# Designing a minibinder against 4a-hydroxytetrahydrobiopterin dehydratase

The target was a bacterial 4a-hydroxytetrahydrobiopterin dehydratase.

Target sequence: MNAVKDLNAASSGPQELLPTLNWRFEFGSYVQTRHFLDQMADLSKREGYYPNVSFGKTYVNISIDAEGRAELTERNSRFTGEMEALAATART

Starting binder sequence: SNLREEPIKLSKVIENGRVYEKRIDAPNGNVAVVIIAVQDDPPALVIEVTVKSRGRPLAARDYTFDARGLTEEEAQEGLEIDLKFARELLREFM

The predicted pose of the binder on its target:
């Protein structure tokens, strides 16, 4: 593959899809975990984007599939950076 | 705008738990169909939300909740978090 010739040379089919991204955030307590989840709901409402969410007592896993990544990139969204900041805030 | 919610209804009993359904209606006629699989061992909730317009799926999301180490009240709070995500997803399509 001569990537220099075409930025998306492999690109007219399914191979153009961005990979799924996953985050895992860990917290010291269920109170912190819930606080983060509440703020994630607010972020999702503000940004109009709702990732898949898996959580337990002290952790949250967030998954953004290729369609979601493309959507966020097209909108120049700061969703992922804001999400990471919310996790840092909830730990305090 | 007000959502209209039906009560959670038992759909079926399976070997490792129970499956419930919940319907949430938006004023514009769109619907969230919420499937709530309550797993007994290990304790967990698996929530599948499908937003539909006139029967046609518009979006689907999974919200899973690991209930290990939680009291029954804490696990109920986890379900309410998942339902909050379901309601907000439906609101996106209003």
């Amino acid at each position: 593959m001569n990537a220099v010739k075409d930025l998306n040379a492999a690109s007219s089919g399914p191979q153009e899809l961005l990979p799924t991204l996953n985050w895992r955030f860990e917290f010291g307590s269920y109170v912190q975990t819930r606080h983060f989840l509440d703020q994630m709901a607010d972020l999702s409402k503000r940004e109009g984007y709702y990732p898949n969410v898996s959580f337990g007592k002290t952790y949250v896993n967030i998954s953004i599939d290729a369609e979601g990544r493309a959507e966020l990139t097209e909108r120049n969204s700061r969703f992922t950076g804001e999400m990471e900041a919310l996790a840092a805030t909830a730990r305090t | 705008s007000n959502l209209r919610e039906e009560p959670i209804k038992l759909s079926k009993v399976i070997e490792n738990g129970r499956v419930y359904e919940k319907r949430i209606d938006a004023p514009n006629g769109n619907v969230a169909v919420v499937i709530i699989a309550v797993q007994d061992d290990p304790p967990a909730l698996v929530i599948e939300v499908t937003v539909k317009s006139r029967g046609r799926p518009l979006a689907a999301r999974d919200y899973t909740f690991d209930a290990r180490g939680l009291t029954e009240e804490e696990a109920q709070e986890g379900l309410e978090i998942d339902l909050k995500f379901a309601r907000e997803l439906l609101r996106e399509f209003m």

All structures and outcomes described here came from computation, and none was measured in the laboratory.

## The pairing strand and its neighbors

The first design carried the swaps Y63W/G78V, in the binder's fifth strand and first helix, and was a far poorer predicted binder than the starting sequence, which served as the reference. Trp63 lay against the target's Val53, as Tyr63 had. Val78 pressed on the target's Phe55, which Gly78 had only grazed, while the binder's Ile81 lost its contact with that ring and its Leu70 came away from the target's Tyr30. New polar contacts along the helix did not compensate. The added bulk may have disturbed the fit, but neither swap could be blamed alone, and both were dropped.

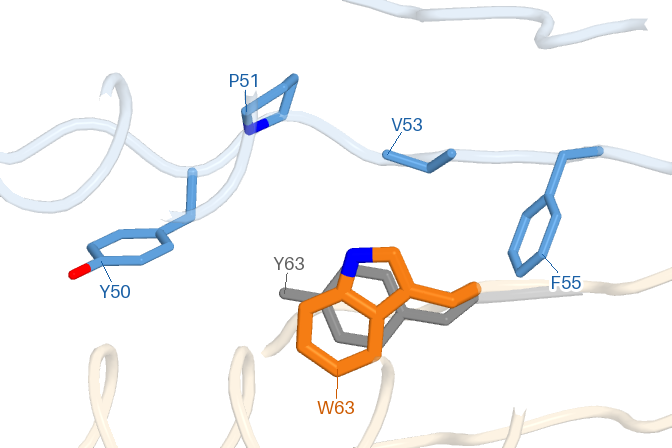
The Y63W swap, with the old side chain in gray, the new one in orange, and target residues Tyr50, Pro51, Val53 and Phe55 in blue. The close-ups each come from a single predicted structure, whose polar contacts are dashed; the description keeps to bonds found in a majority of the models.

With F65W, in the same strand, predicted binding was weaker. Both the old and the new ring rested on the target's Phe55. In the binder's helix, Asp82 gained a contact with that residue, but Phe85 lost its packing against the target's Leu37 and Val53. The larger indole probably needed more room than the site offered and shifted the helix. The reference kept Phe65.

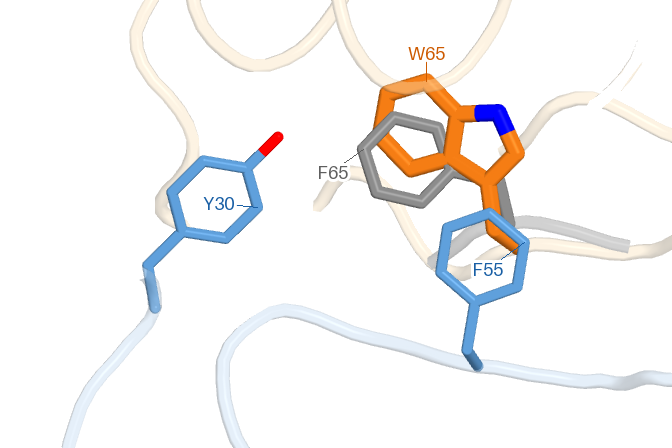
The F65W swap beside target residues Tyr30 and Phe55.

The swap R68K, in the loop after the strand, left predicted binding essentially unchanged. Arg68 had only brushed the target's Lys57, and Lys68 found no lasting partner. The binder's Asp66 also stopped packing against the target's Tyr59, at no evident cost. Exchanging one positive side chain for another seemed to matter little at this peripheral position, and the swap was not kept.

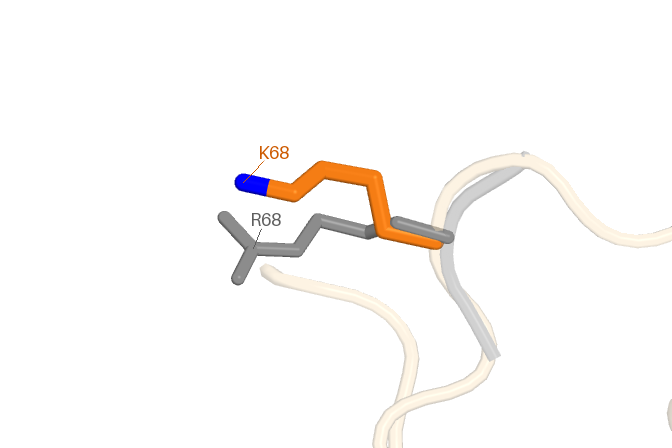
The R68K swap, with no target residue near enough to be drawn.

The next design, F65I, was a better predicted binder and became the reference. Ile65 lay against the target's Phe55 just as Phe65 had, so the contacts alone did not explain the gain. Isoleucine is smaller than phenylalanine, and its branched beta carbon favors strand geometry. Taken with the tryptophan result, this suggested that a compact hydrophobic side chain suited the space beside the target's ring.

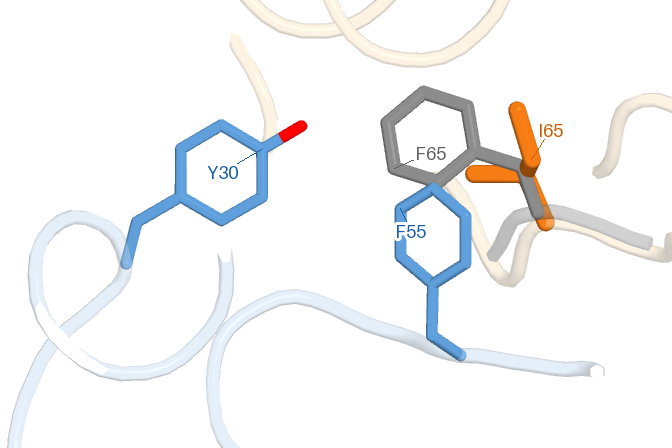
The F65I swap beside target residues Tyr30 and Phe55.

Predicted affinity fell with L70W, in the binder's loop. Leu70 had touched the target's Tyr30 and Lys57, and Trp70 reached Phe55 and Gly56 as well. The binder's Glu74 gained a salt bridge to the target's Lys57, while its Arg61 lost packing against the target's Asn52. The wider footprint did not account for the decline, although fitting so large a ring may have strained the loop. Leu70 stayed.

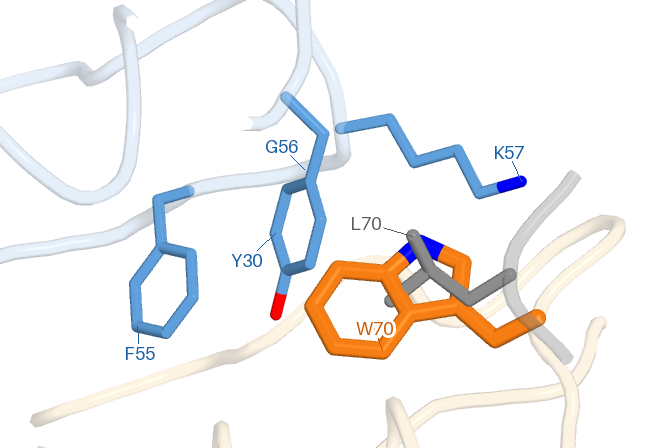
The L70W swap among target residues Tyr30, Phe55, Gly56 and Lys57.

The pair R61F/D66G, at opposite ends of the strand's contact with the target, greatly reduced predicted binding and was discarded. In the reference, Arg61 had hydrogen-bonded to the backbone of the target's Tyr50 and leaned on Tyr50 and Asn52. Asp66 had paired its backbone with the target's Phe55, nestled against Gly56 and Tyr59, and formed a hydrogen bond with Tyr59. The variant could not be placed reliably on the target, so its contacts were unknown. Both swaps removed polar side chains, and glycine also tends to loosen a strand, but their effects could not be separated.

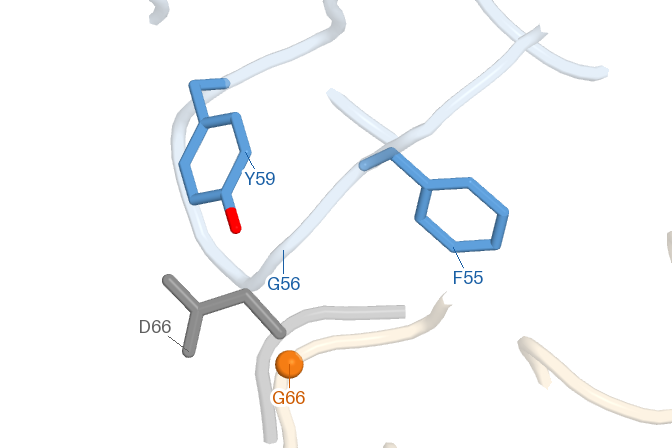
The D66G swap with target residues Phe55, Gly56 and Tyr59.

On its own, D66V was predicted to be severely damaging. No dependable bound arrangement emerged, and the reference stood. Valine generally suits a strand and could in principle keep the backbone bond to the target's Phe55, but its side chain cannot hydrogen-bond to the target's Tyr59. The result therefore pointed to the aspartate's carboxylate as the important feature.

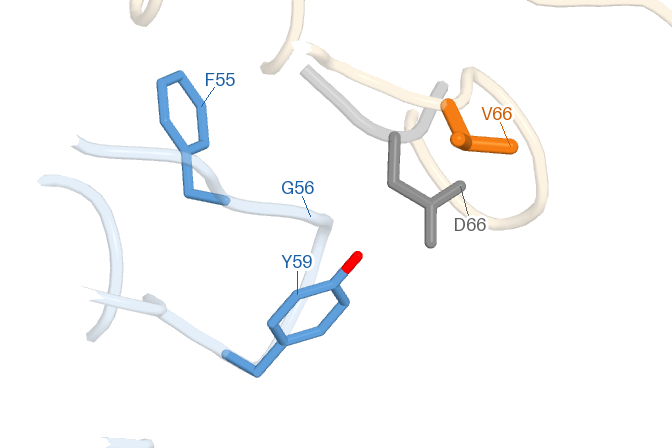
The D66V swap, laid onto the reference's pose, with target residues Phe55, Gly56 and Tyr59.

The design carrying D66F was a much poorer predicted binder and was also set aside. An aromatic ring might in principle have stacked on the target's Tyr59, yet the binder's position on the target was again uncertain. A larger nonpolar surface apparently could not replace the short polar group that had fitted beside the target's Gly56.

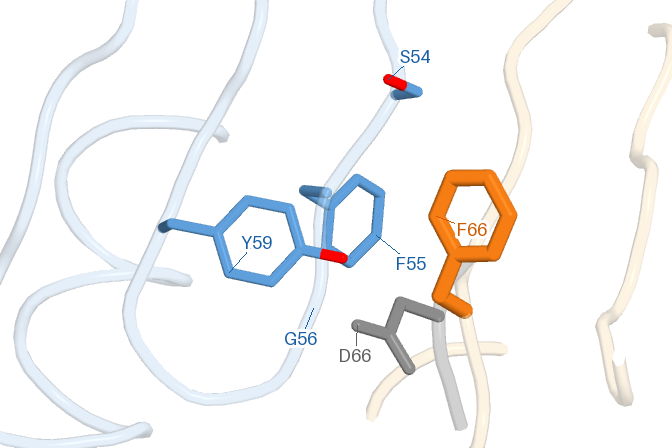
The D66F swap with target residues Ser54, Phe55, Gly56 and Tyr59.

When D66T/L89Y altered the strand and helix together, predicted affinity fell sharply. Leu89 had rested on the target's Tyr50, but without a trustworthy model of the complex, neither new side chain could be assigned contacts. Threonine can form hydrogen bonds, though it lacks the charge and shape of aspartate. Loss of Asp66 was a plausible cause, given the single swaps there, although Tyr89 might have contributed. Neither swap was retained.

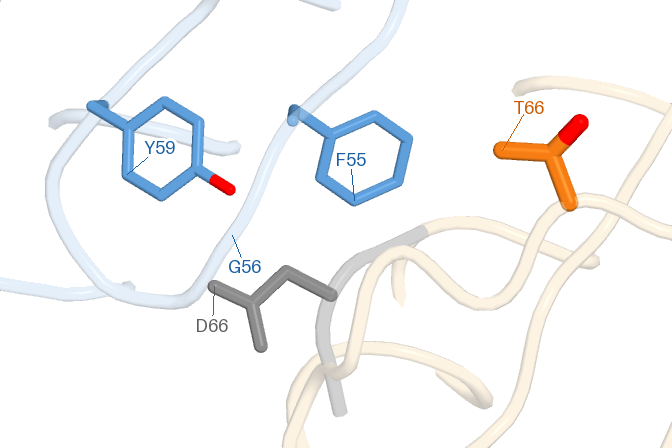
The D66T swap, laid onto the reference's pose, with target residues Phe55, Gly56 and Tyr59.

The strand swap D62E was predicted to be tolerated, with no clear gain. Asp62 had used its backbone to hydrogen-bond with the target's Asn52 and Val53, and Glu62 kept only the bond to Asn52. Since this position worked through its main chain, a longer side chain of the same charge plausibly made little difference. Asp62 remained in the reference.

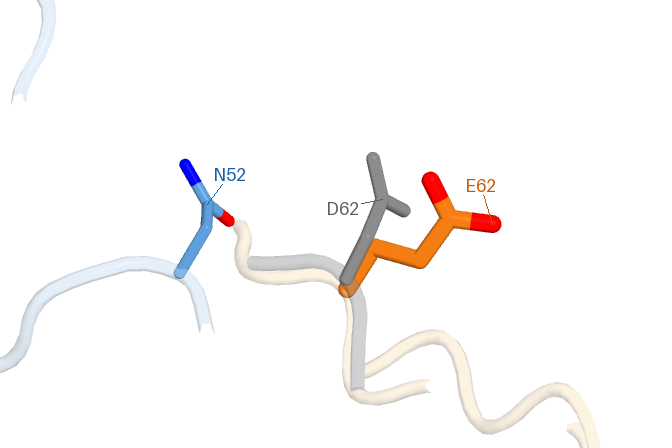
The D62E swap next to target residue Asn52.

## The helix face and the strand beside it

Predicted binding improved with E88D, in the binder's helix, and this design became the reference. Asp88 lay against the target's Tyr50, as Glu88 had, and the only other difference was that the binder's Arg61 stopped packing against the target's Asn52. These contacts offered no clear explanation. The shorter, less flexible acid may simply have settled more easily beside the tyrosine.

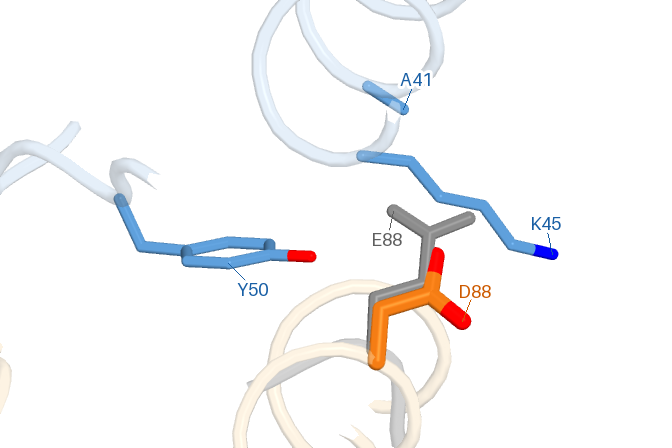
The E88D swap with target residues Ala41, Lys45 and Tyr50.

A turn away along the helix, F85Y left predicted affinity about where it was. Tyr85 preserved the ring's contacts with the target's Ala41 and Val53 and added a hydrogen bond to the backbone of the target's Leu37. The binder's Lys84 also settled against Ala41. A hydroxyl must shed water to enter a hydrophobic site, and the new bond may only have repaid that cost. The swap was not carried forward.

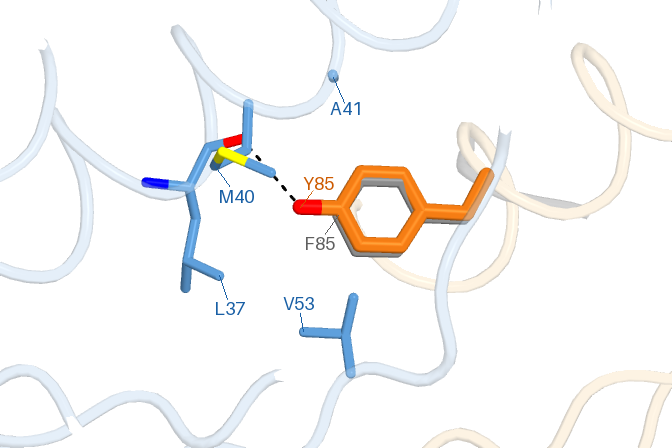
The F85Y swap among target residues Leu37, Met40, Ala41 and Val53.

The neighboring swap K84R was predicted to be advantageous. Whereas Lys84 had scarcely reached the target's Ala41, Arg84 packed against it and formed a salt bridge with Asp42 on the same target helix. The backbone of the binder's Asp88 also gained a hydrogen bond to the target's Tyr50. Because the charge was unchanged, the benefit probably came from arginine's longer reach and broad guanidinium group, which pairs well with a carboxylate. Arg84 joined Ile65 and Asp88 in the reference.

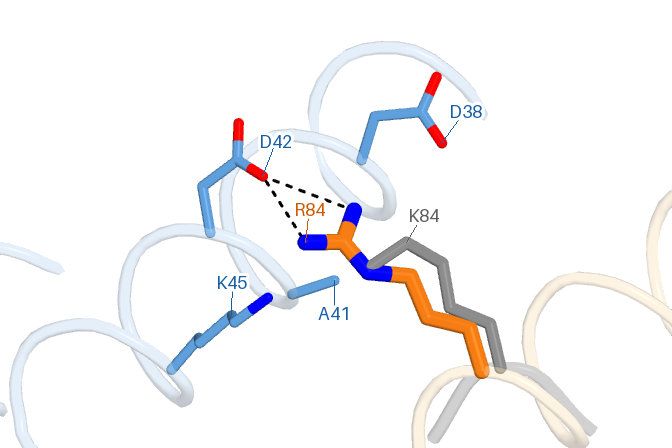
The K84R swap with target residues Asp38, Ala41, Asp42 and Lys45.

Back on the strand, D62R weakened predicted binding and was rejected. Arg62 preserved the backbone bonds to the target's Asn52 and Val53. There was even added packing, from the binder's Thr64 onto the target's Ser54 and from its Phe85 onto the target's Leu37 and Met40, so the contacts did not reveal the cause. As glutamate had been tolerated here, the reversal of charge was a reasonable suspect.

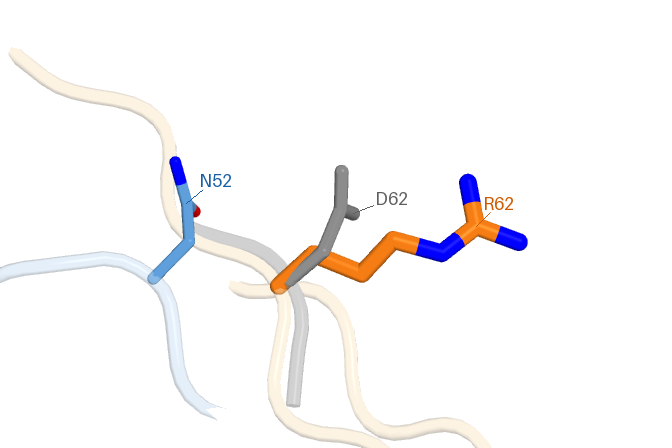
The D62R swap next to target residue Asn52.

## Around the target's Tyr30, Phe55 and Lys57

In the binder's loop, G69E made no appreciable difference to predicted binding. Glu69 kept the backbone hydrogen bond that glycine had made to the target's Lys57 and added packing against it. The binder's Glu74 traded its backbone bond to the target's Tyr30 for a salt bridge with Lys57, and its Glu77 gained a bond to Tyr30. Farther away, the binder's Arg91 came close to the target's Lys45, a like charge. Gains and losses may have canceled, and Gly69 was retained.

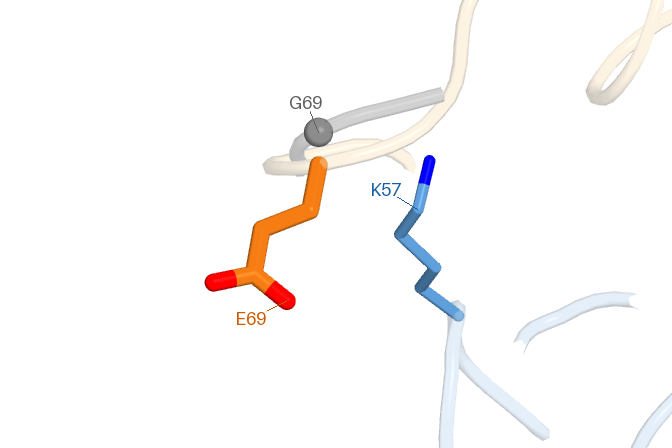
The G69E swap next to target residue Lys57.

The L70F design was neither a better nor a poorer predicted binder, and the reference stood. Like tryptophan, phenylalanine extended leucine's contacts with the target's Tyr30 and Lys57 to include Phe55 and Gly56. The binder's Glu74 again bridged to Lys57 and lost its backbone bond to Tyr30. The site seemed to accept this ring more readily than the larger indole, without rewarding the extra coverage.

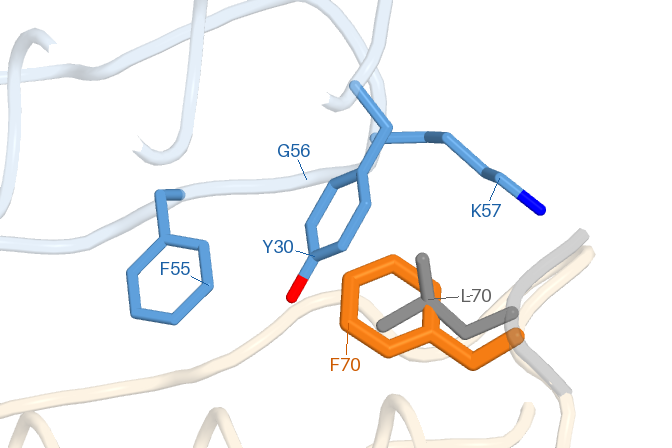
The L70F swap among target residues Tyr30, Phe55, Gly56 and Lys57.

With the helix swaps E74Q/D82V, predicted affinity rose, and both entered the reference. Gln74 still lay against the target's Tyr30, though without the backbone bond of Glu74, and the binder's Glu77 now hydrogen-bonded to that tyrosine. Val82 packed against the target's Phe55, which Asp82 had only skimmed. On the strand, Thr64 gained packing against the target's Ser54, while Arg61 lost its packing against the target's Tyr50. Replacing a carboxylate with a hydrophobic group beside an aromatic ring made chemical sense, but neither swap was tested alone, so the credit belonged to the pair.

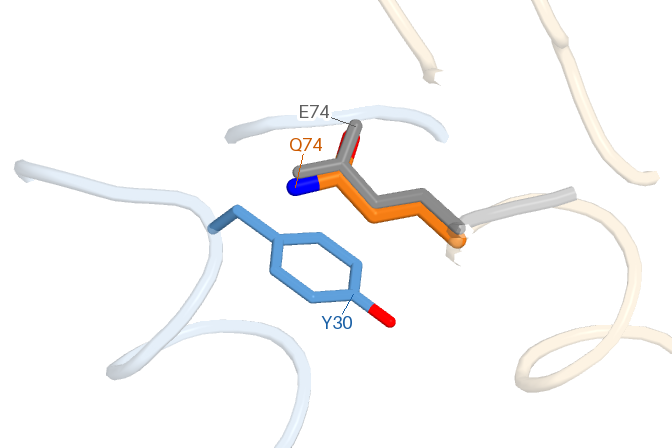
The E74Q swap next to target residue Tyr30.

Predicted binding was effectively unchanged by L70M. The flexible methionine kept leucine's contact with the target's Lys57, gave up Tyr30, and reached Phe55 and Gly56 instead. One patch of packing appeared to substitute for another, and the swap was not adopted.

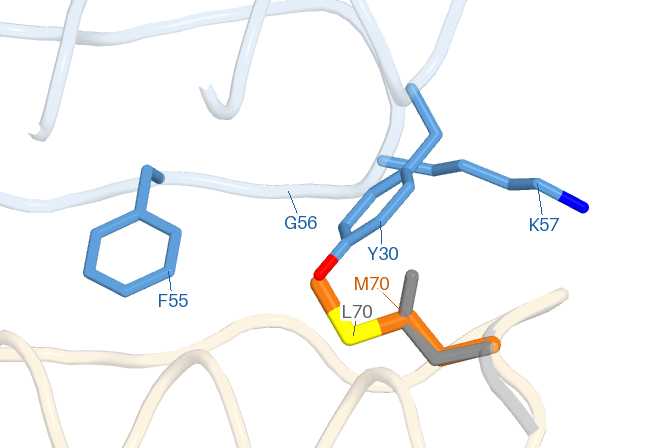
The L70M swap among target residues Tyr30, Phe55, Gly56 and Lys57.

On the strand, T64M was predicted to be neutral. Met64 reproduced the threonine's backbone bonds to the target's Val53 and Phe55, along with its packing against Ser54. Main-chain pairing seemed to be this position's chief contribution, and either side chain supported it. The reference kept Thr64.

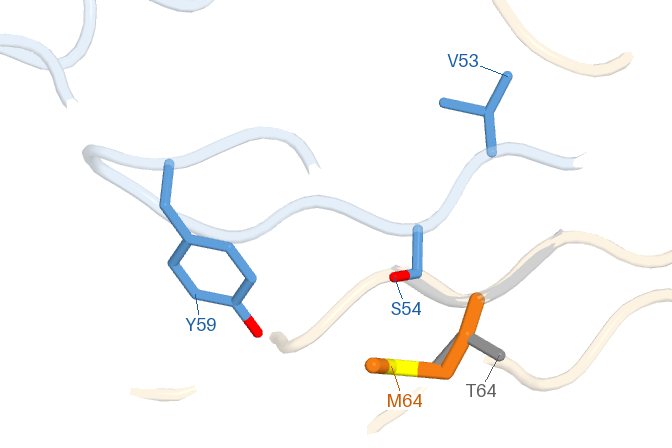
The T64M swap with target residues Val53, Ser54 and Tyr59.

## The interface as a whole

The best design of the series carried F65I/E74Q/D82V/K84R/E88D. It was a far better predicted binder than the starting design, and its interface was modelled with confidence.

Final binder sequence: SNLREEPIKLSKVIENGRVYEKRIDAPNGNVAVVIIAVQDDPPALVIEVTVKSRGRPLAARDYTIDARGLTEEQAQEGLEIVLRFARDLLREFM

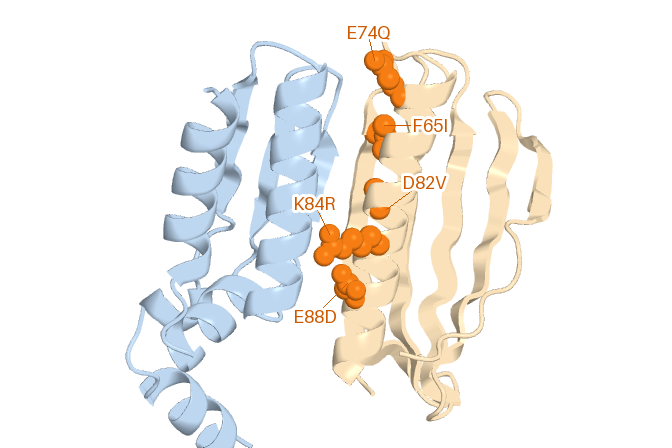
The final complex, with the target in pale blue, the binder in pale orange, and the side chains that differ from the start as orange spheres.

The predictions favored a binder strand that paired with the target's Asn52 to Phe55 through the backbones of positions 62, 64 and 66. Asp66, hydrogen-bonded to the target's Tyr59, appeared the least replaceable of the residues tested, since every design without it had far weaker predicted binding. Position 62 accepted either acid, and position 64 either threonine or methionine.

Around the target's Phe55, the predictions favored compact hydrophobic side chains, namely Ile65 and, in company with Gln74, Val82. The binder's Ile81 and Phe85 covered the target's Leu37, Ala41 and Val53, while leucine, methionine or phenylalanine served at loop position 70. Charged partners bordered this core, with Arg84 preferred to lysine opposite the target's Asp42, and Glu77, which was never varied, meeting the target's Arg34. Beside the target's Tyr50, aspartate was preferred to glutamate at position 88, with the binder's Arg61, Leu89 and Glu92 completing that patch.

The changes to avoid, according to the predictions, were replacing Asp66, placing arginine at 62 or tryptophan at 65 or 70, and combining Trp63 with Val78. Added contacts alone were an unreliable guide, and predicted binding gained most from modest adjustments of side-chain size, reach and polarity.